Biochemist: The target is a bAvd-like domain-containing protein from the Patescibacteria group.

Target sequence: MFQASYDLLRDIHLARRTFAKTEKYSLGEALERSVLDILLHITDAGRMKHEWKVAAIDQALRELERAKILMRLAWDLQQINDRRMSLWQEAAQKIGRMLGGWRKVA

Starting nanobody, numbered sequentially: QVQLQESGGGLVQAGGSLRLSCAASGRTGGIYFMGWFRQAPGKEREFVAAISWRGGFTNYADSVKGRFTISRDNAKNTVYLQMNSLKPEDTAVYYCAALVPEDSGEFPEYWGQGTQVTVSS

This is the structural model for those sequences.
């Protein structure tokens, strides 16, 4: 899940370079921040004792839901094409399944 | 470095409500999570609820979801646990806990002394 989140963050960062200026520093920044925060919460949860890991994983899941909304908005505003939207949504679903599995055994 | 003081425990009838408070003092600027745990006689300590200091994200044990609400007042460095629809099985010592990162990258825990909650039938 760390690698999947890292790969998604990288892809978003690269795509953000092509966003229109008005979206790059608003929507693009918010989207990149949300995905970065997923990665950071995963890292933090890995260092925590069992009792707190679930709470940190849930923070990551909340940031993932925020990211999905922002991806939808980027697609609606034509900042990403249908192929990129499909790939990003599939990556987000994969990360969600991995976080859910981790939450269950944490 | 961080001291935690619980208050608000007591005896209450089943179906009743209590509000617990936990005031944090000391080096509170680095708190990552605060939360509540409980331990009933003869049982292991169990997680009840947590709230993140940044963003205010809450997390609850399934057994208390919909009945308990955790909240915070960052200006007072205080977290609250509003406990509604209390049941005899909620009887326990309730502990406040804080998770505070160190420069080493570890997350040491700080614990309060506990406050007794007793729910009579």
């Amino acid at each position: 899940m760390f690698q999947a989140s890292y790969d998604l963050l990288r892809d978003i960062h690269l795509a953000r370079r092509t966003f229109a200026k008005t979206e790059k520093y608003s929507l693009g920044e918010a989207l990149e921040r949300s995905v970065l925060d997923i990665l950071l919460h995963i890292t933090d949860a890995g260092r925590m004792k069992h009792e707190w890991k679930v709470a940190a994983i849930d923070q990551a899941l909340r940031e993932l839901e925020r990211a999905k909304i922002l991806m939808r908005l980027a697609w609606d505003l034509q900042q990403i094409n249908d192929r990129r939207m499909s790939l990003w949504q599939e990556a987000a679903q994969k990360i969600g399944r991995m976080l859910g599995g981790w939450r269950k055994v944490a | 470095q961080v001291q935690l003081q619980e208050s608000g425990g007591g005896l209450v009838q089943a179906g009743g409500s209590l509000r617990l408070s936990c005031a944090a003092s000391g080096r509170t600027g680095g708190i990552y999570f605060m939360g509540w745990f409980r331990q009933a006689p003869g049982k292991e300590r169990e997680f009840v609820a947590a709230i993140s200091w940044r963003g205010g994200f809450t997390n609850y044990a399934d057994s208390v979801k919909g009945r308990f609400t955790i909240s915070r007042d960052n200006a007072k460095n205080t977290v609250y646990l509003q406990m509604n629809s209390l049941k005899p099985e909620d009887t326990a010592v309730y502990y406040c806990a804080a998770l505070v990162p160190e420069d080493s990258g570890e997350f040491p825990e700080y614990w309060g002394q506990g406050t007794q909650v007793t729910v009579s039938s």

Structural biologist: Every structure and binding outcome here is computed, with no measured affinity behind it.

Biochemist: Should the nanobody mutant Y32→F/N59→R be considered a predicted gain of binding?

Structural biologist: No, predicted binding falls sharply, and no reliable complex emerges. In the starting design, CDR1's Y32 hydrogen-bonds to target D44, and CDR2's N59 to target D58. Phenylalanine lacks the hydroxyl and arginine is much longer than asparagine, so either could be responsible.

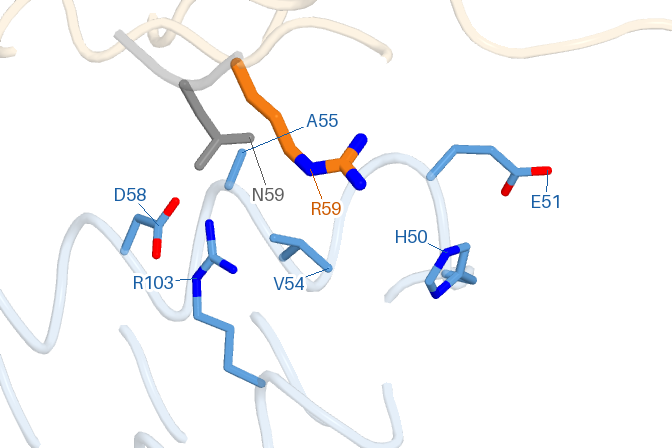
N59→R near target A55 and D58, with the old side chain gray, the new one orange and target residues blue. Throughout, dashed lines are the polar contacts of just the one model drawn; a bond that most other predictions lack is treated as absent in the text.

Biochemist: Does L99→V/E109→T, in CDR3, help or hurt in the model?

Structural biologist: It helps greatly, and this mutant becomes the incumbent. Valine keeps leucine's contacts with target M48 and W52. Threonine keeps glutamate's hydrogen bond to target W52 without putting a negative charge beside target E51. Relieving that repulsion plausibly matters, though the replacements aren't separated. Binder Y32 also gains a hydrogen bond to target Q59.

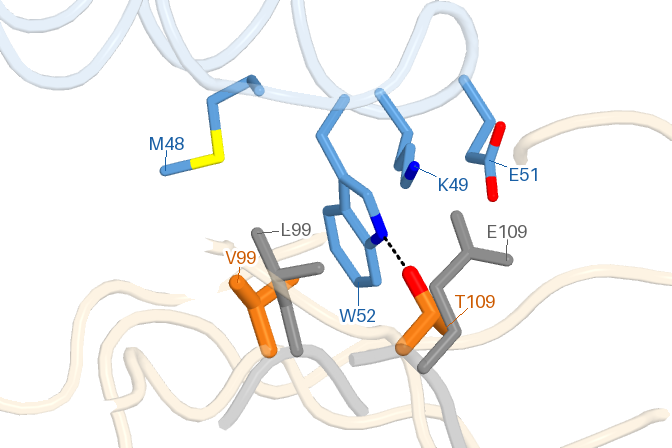
L99→V and E109→T with target M48, E51 and W52.

Biochemist: Claim: F33→L/G105→N and the incumbent are predicted to bind about equally. True or false?

Structural biologist: False; the mutant is predicted to bind far worse. CDR1's F33 spans target M48, W52, A55, A56 and Q59, whereas leucine reaches only W52 and A55. In CDR3, G105's backbone hydrogen bond to target R47 gives way to a glancing contact. Binder Y32 loses its bond to target D44 too.

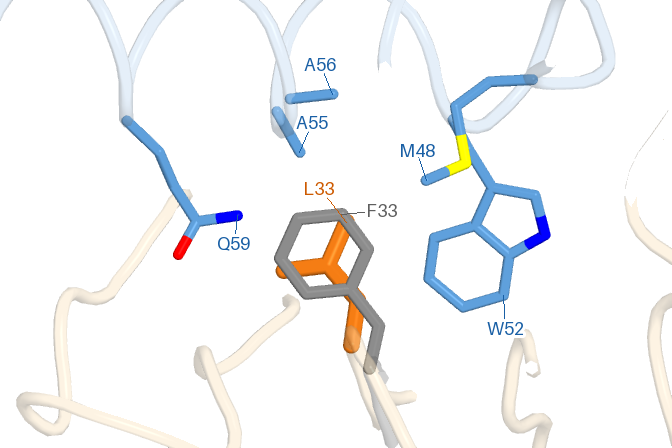
F33→L with target M48, W52, A55, A56 and Q59.

Biochemist: Is T109→A expected to gain binding?

Structural biologist: No, it is expected to lose a great deal. Threonine both rests against target W52 and hydrogen-bonds to it, while alanine hardly reaches it. That suggests the position needs a polar contact as well as freedom from repulsion.

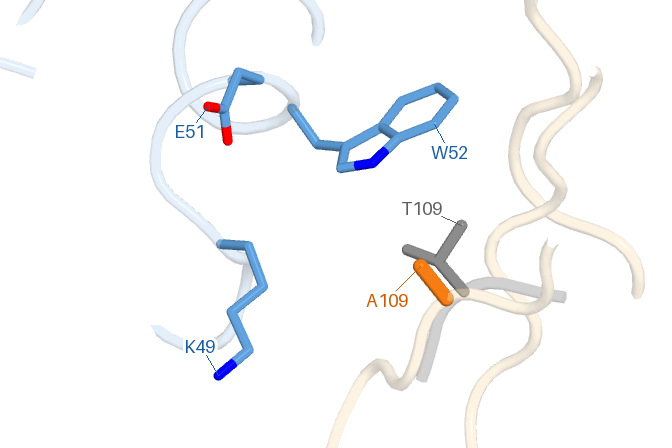
T109→A with target K49, E51 and W52.

Biochemist: Does G105→Y/T109→N help or hurt the prediction?

Structural biologist: It hurts badly, leaving no trustworthy pose. Tyrosine may crowd the loop where glycine's backbone meets target R47, or asparagine may not reproduce threonine's fit against target W52. The pair can't tell us which.

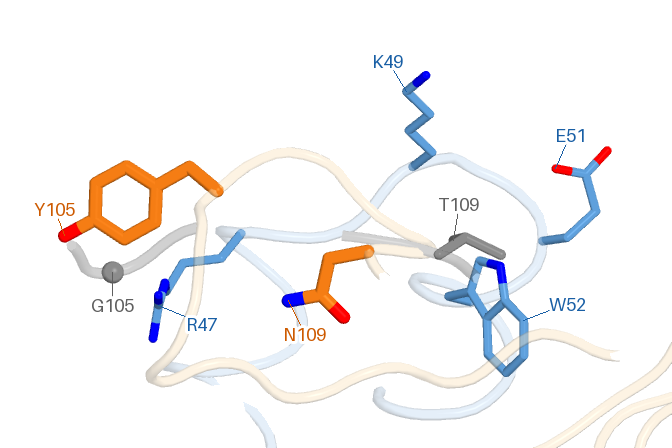
G105→Y and T109→N near target R47, E51 and W52.

Biochemist: Claim: F107→R, in CDR3, matches the incumbent in predicted binding. True or false?

Structural biologist: True, about equal, so F107 stays. Phenylalanine lies against target D44, R47 and M48. Arginine retains the latter two contacts and forms a salt bridge with D44, but brings its positive charge near R47. Attraction and repulsion may cancel.

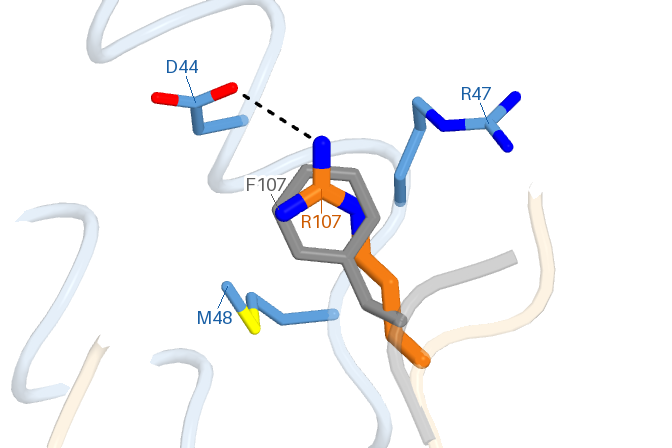
F107→R with target D44, R47 and M48.

Biochemist: Should S104→D count as a computed gain?

Structural biologist: No, computed binding is neutral, and serine stays. This CDR3 residue only grazes target R47, and aspartate finds no lasting partner. An acid near an arginine doesn't guarantee a salt bridge.

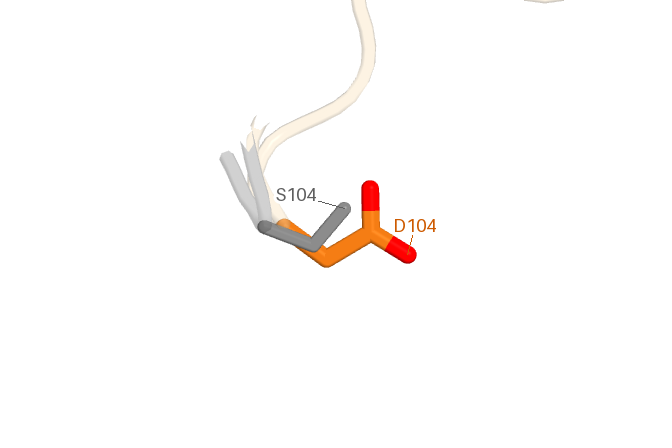
Close-up of S104→D.

Biochemist: In the model, does S52→A/V99→D help or hurt?

Structural biologist: It hurts severely, and the complex can't be placed with confidence. CDR2's S52 only brushes target Q59, but V99 nestles against target M48 and W52. I suspect the aspartate, since burying a charge against nonpolar side chains is costly.

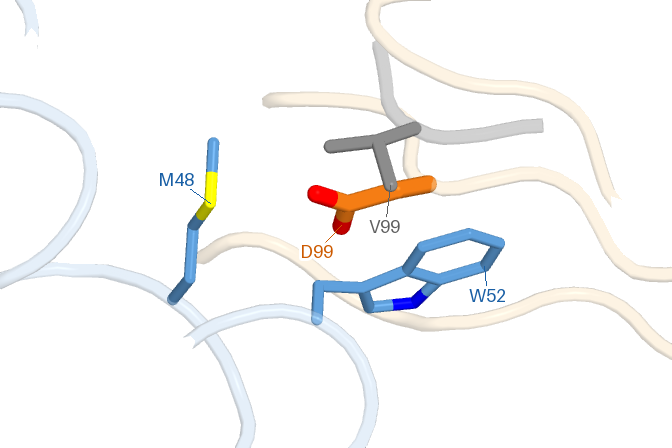
V99→D with target M48 and W52.

Biochemist: True or false: F107→I/T109→D should bind about as well as the incumbent?

Structural biologist: False; its predicted binding is far worse. Isoleucine keeps contact with target R47 and M48 but not D44. Aspartate hydrogen-bonds to target W52 and adds a salt bridge to target K49, yet restores the negative charge beside target E51. Binder Y32 also loses its bond to target Q59. The new ion pair apparently can't offset all that.

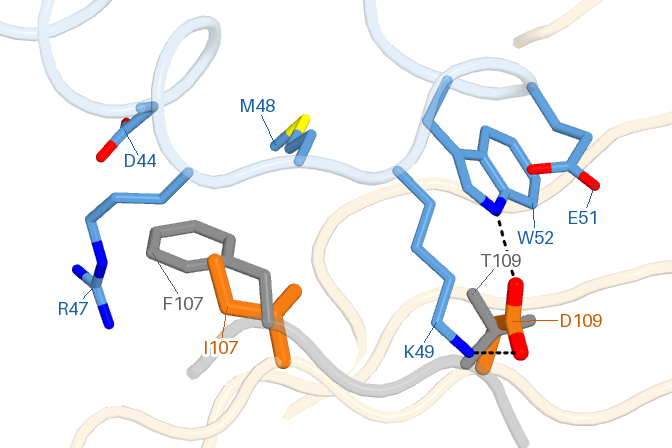
F107→I and T109→D with target D44, R47, M48, K49, E51 and W52.

Biochemist: Would F33→W/S52→L be a predicted gain of binding?

Structural biologist: No, a large predicted loss. Tryptophan keeps most of phenylalanine's contacts but misses target A56, and leucine merely skims target H41 and Q59. The bond from binder Y32 to target Q59 disappears. Added bulk may disturb the fit, though these modest changes don't fully explain the drop.

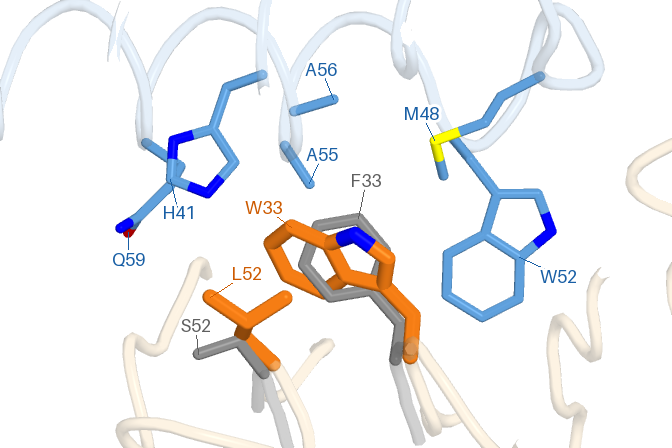
F33→W and S52→L with target H41, M48, W52, A55, A56 and Q59.

Biochemist: Is Y32→L/F107→R modelled to help or hurt?

Structural biologist: To hurt, by a wide margin. Leucine touches only target M48, giving up tyrosine's hydrogen bonds to target D44 and Q59. Arginine makes the same contacts as when it was neutral alone, which points to the loss of Y32.

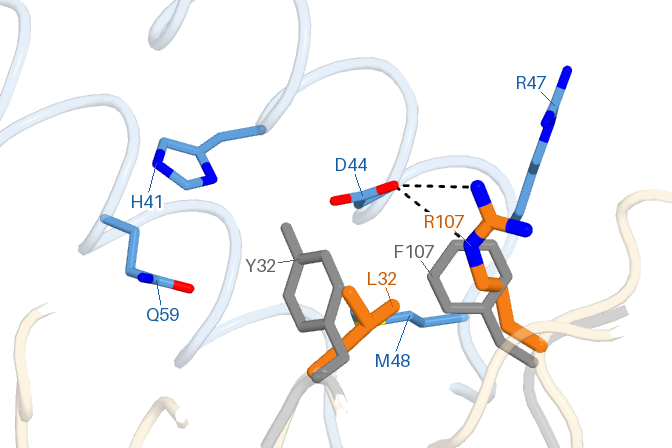
Y32→L and F107→R with target D44, R47, M48 and Q59.

Biochemist: Claim: S52→A alone leaves predicted binding about equal. True or false?

Structural biologist: False; it is predicted to bind better and becomes the incumbent. Serine and alanine both make only marginal contact with target Q59, so the contacts don't explain the gain. It does strengthen the case against V99→D in the earlier pair.

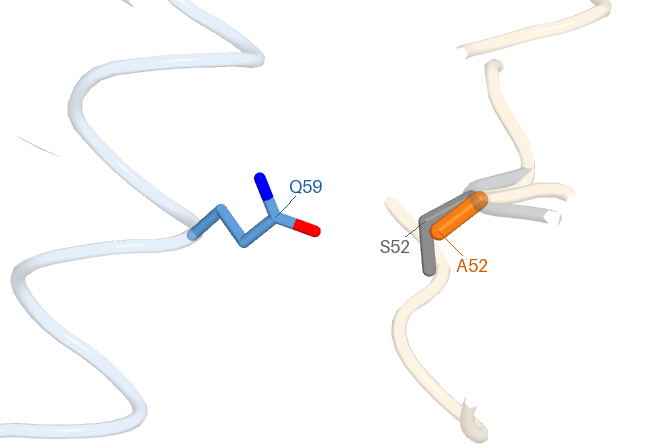
S52→A with target Q59.

Biochemist: Does F57→Y/N59→A, in CDR2, qualify as a computed gain?

Structural biologist: No, computed binding drops steeply. F57 covers target A55, D58, Q59 and R62. Tyrosine adds a hydrogen bond to target E63 but leaves A55 and D58. Alanine still touches those two, but cannot make asparagine's hydrogen bond to D58. Farther off, binder V99 loses target M48, so the nanobody may sit differently.

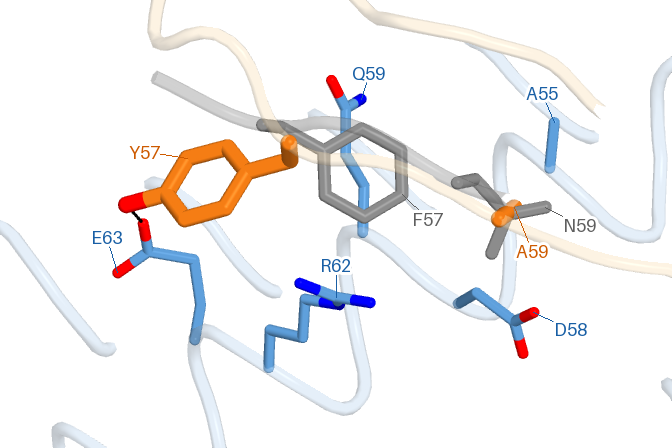
F57→Y and N59→A with target A55, D58, Q59, R62 and E63.

Biochemist: Does P101→E/P108→T, in CDR3, help or hurt predicted binding?

Structural biologist: It helps, and both replacements join the incumbent. P101 had no stable contact, whereas glutamate forms a salt bridge with target R47. Threonine gives up P108's faint contact with target K49, and binder F107 trades target D44 for K49. Removing two prolines could also let the loop settle differently, so neither replacement gets sole credit.

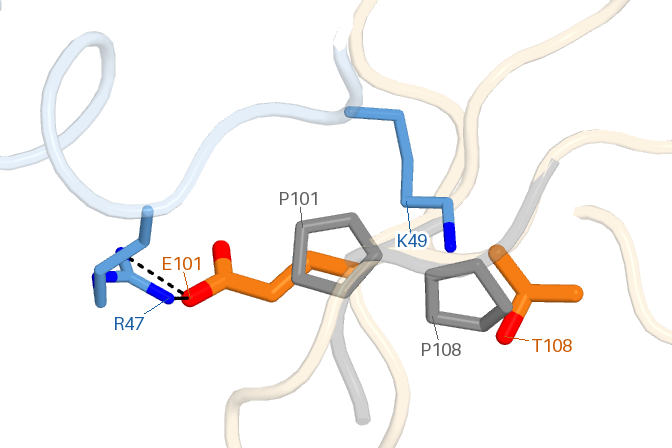
P101→E and P108→T with target R47 and K49.

Biochemist: Claim: G35→N/F57→R and the incumbent bind about equally in the model. True or false?

Structural biologist: False; modelled binding is far worse, with no dependable pose. CDR1's G35 lies at the edge of target W52, where a side chain might not fit. Arginine would replace F57's broad aromatic contact with a positive charge near target R62. Either might be disruptive.

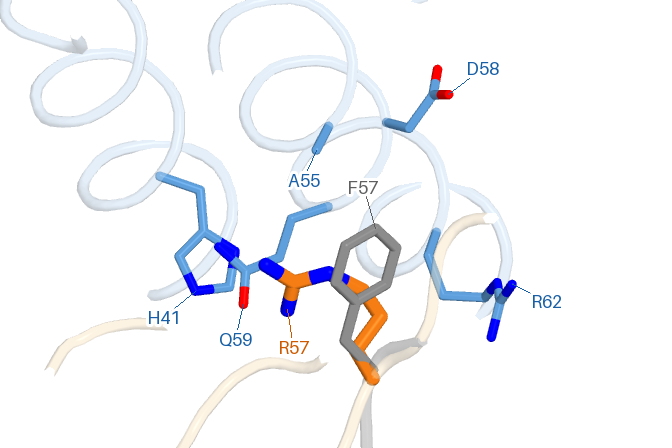
F57→R, laid onto the earlier design's pose, with target A55, D58, Q59 and R62.

Biochemist: Should V99→F be considered a predicted gain?

Structural biologist: No, it is a heavy predicted loss, and no convincing complex forms. Leucine and valine both fit against target M48 and W52. Phenylalanine is also hydrophobic, so its bulk and rigid shape are the likely problem.

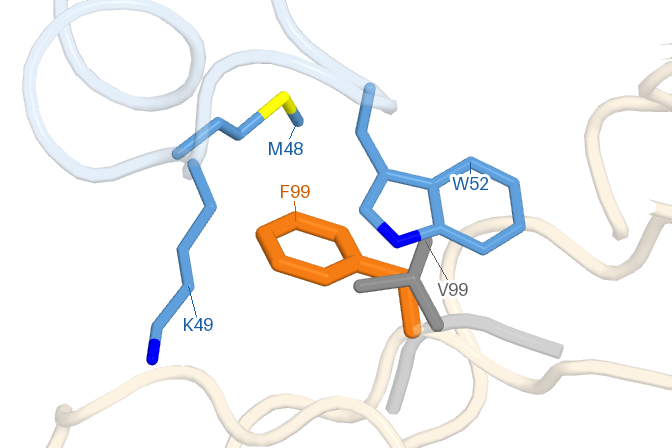
V99→F with target M48, K49 and W52.

Biochemist: Does E101→Y help or hurt in the prediction?

Structural biologist: Neither, so E101 stays. Tyrosine loses the salt bridge to target R47 and makes no persistent contact of its own. That bridge therefore seems dispensable, and the earlier gain may owe more to changes in the loop.

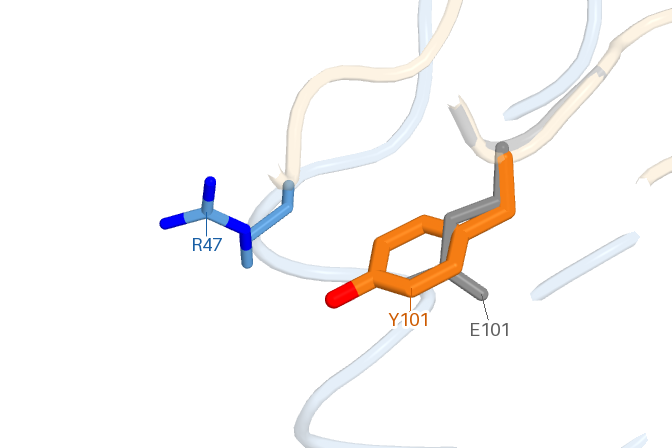
E101→Y with target R47.

Biochemist: Which design comes out best overall?

Structural biologist: The one carrying S52→A/L99→V/P101→E/P108→T/E109→T. It has a confidently modelled interface and is predicted to bind far better than the starting nanobody.

Final sequence: QVQLQESGGGLVQAGGSLRLSCAASGRTGGIYFMGWFRQAPGKEREFVAAIAWRGGFTNYADSVKGRFTISRDNAKNTVYLQMNSLKPEDTAVYYCAAVVEEDSGEFTTYWGQGTQVTVSS

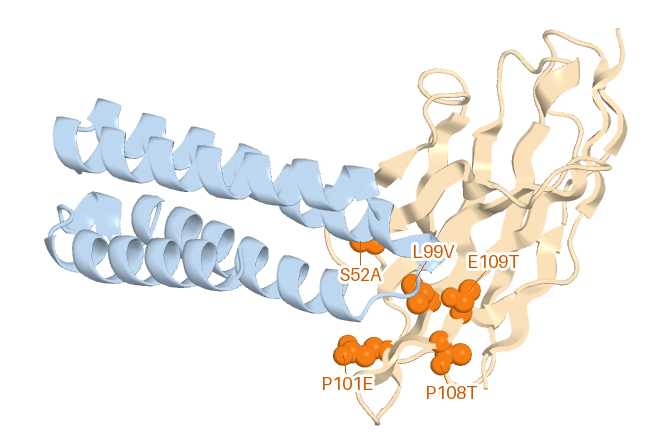
The whole final complex, with the target pale blue, the binder pale orange and side chains that differ from the start as orange spheres.

Biochemist: What does this target want from a binder?

Structural biologist: The predictions favor a close, mostly nonpolar fit around target W52, supplied by binder F33, F37, A50, A97 and V99. Position 99, which also meets target M48, suits a compact aliphatic residue. At 109 they favor threonine, small, uncharged and able to hydrogen-bond to target W52 and E51.

Around that core, the preferred binder has Y32 bonding to target D44 and Q59, N59 to target D58, and G105's backbone to target R47, with F57 lying across the target helix from A55 to R62. Several of these changed only in pairs, so their individual importance is less certain. Alanine is favored at binder position 52, while 101, 104 and 107 tolerated the single replacements tried.

The predictions argue against an aromatic ring at 99 or alanine at 109, and probably against an acid at either. They also discourage chasing a new salt bridge or hydrogen bond at the cost of existing packing.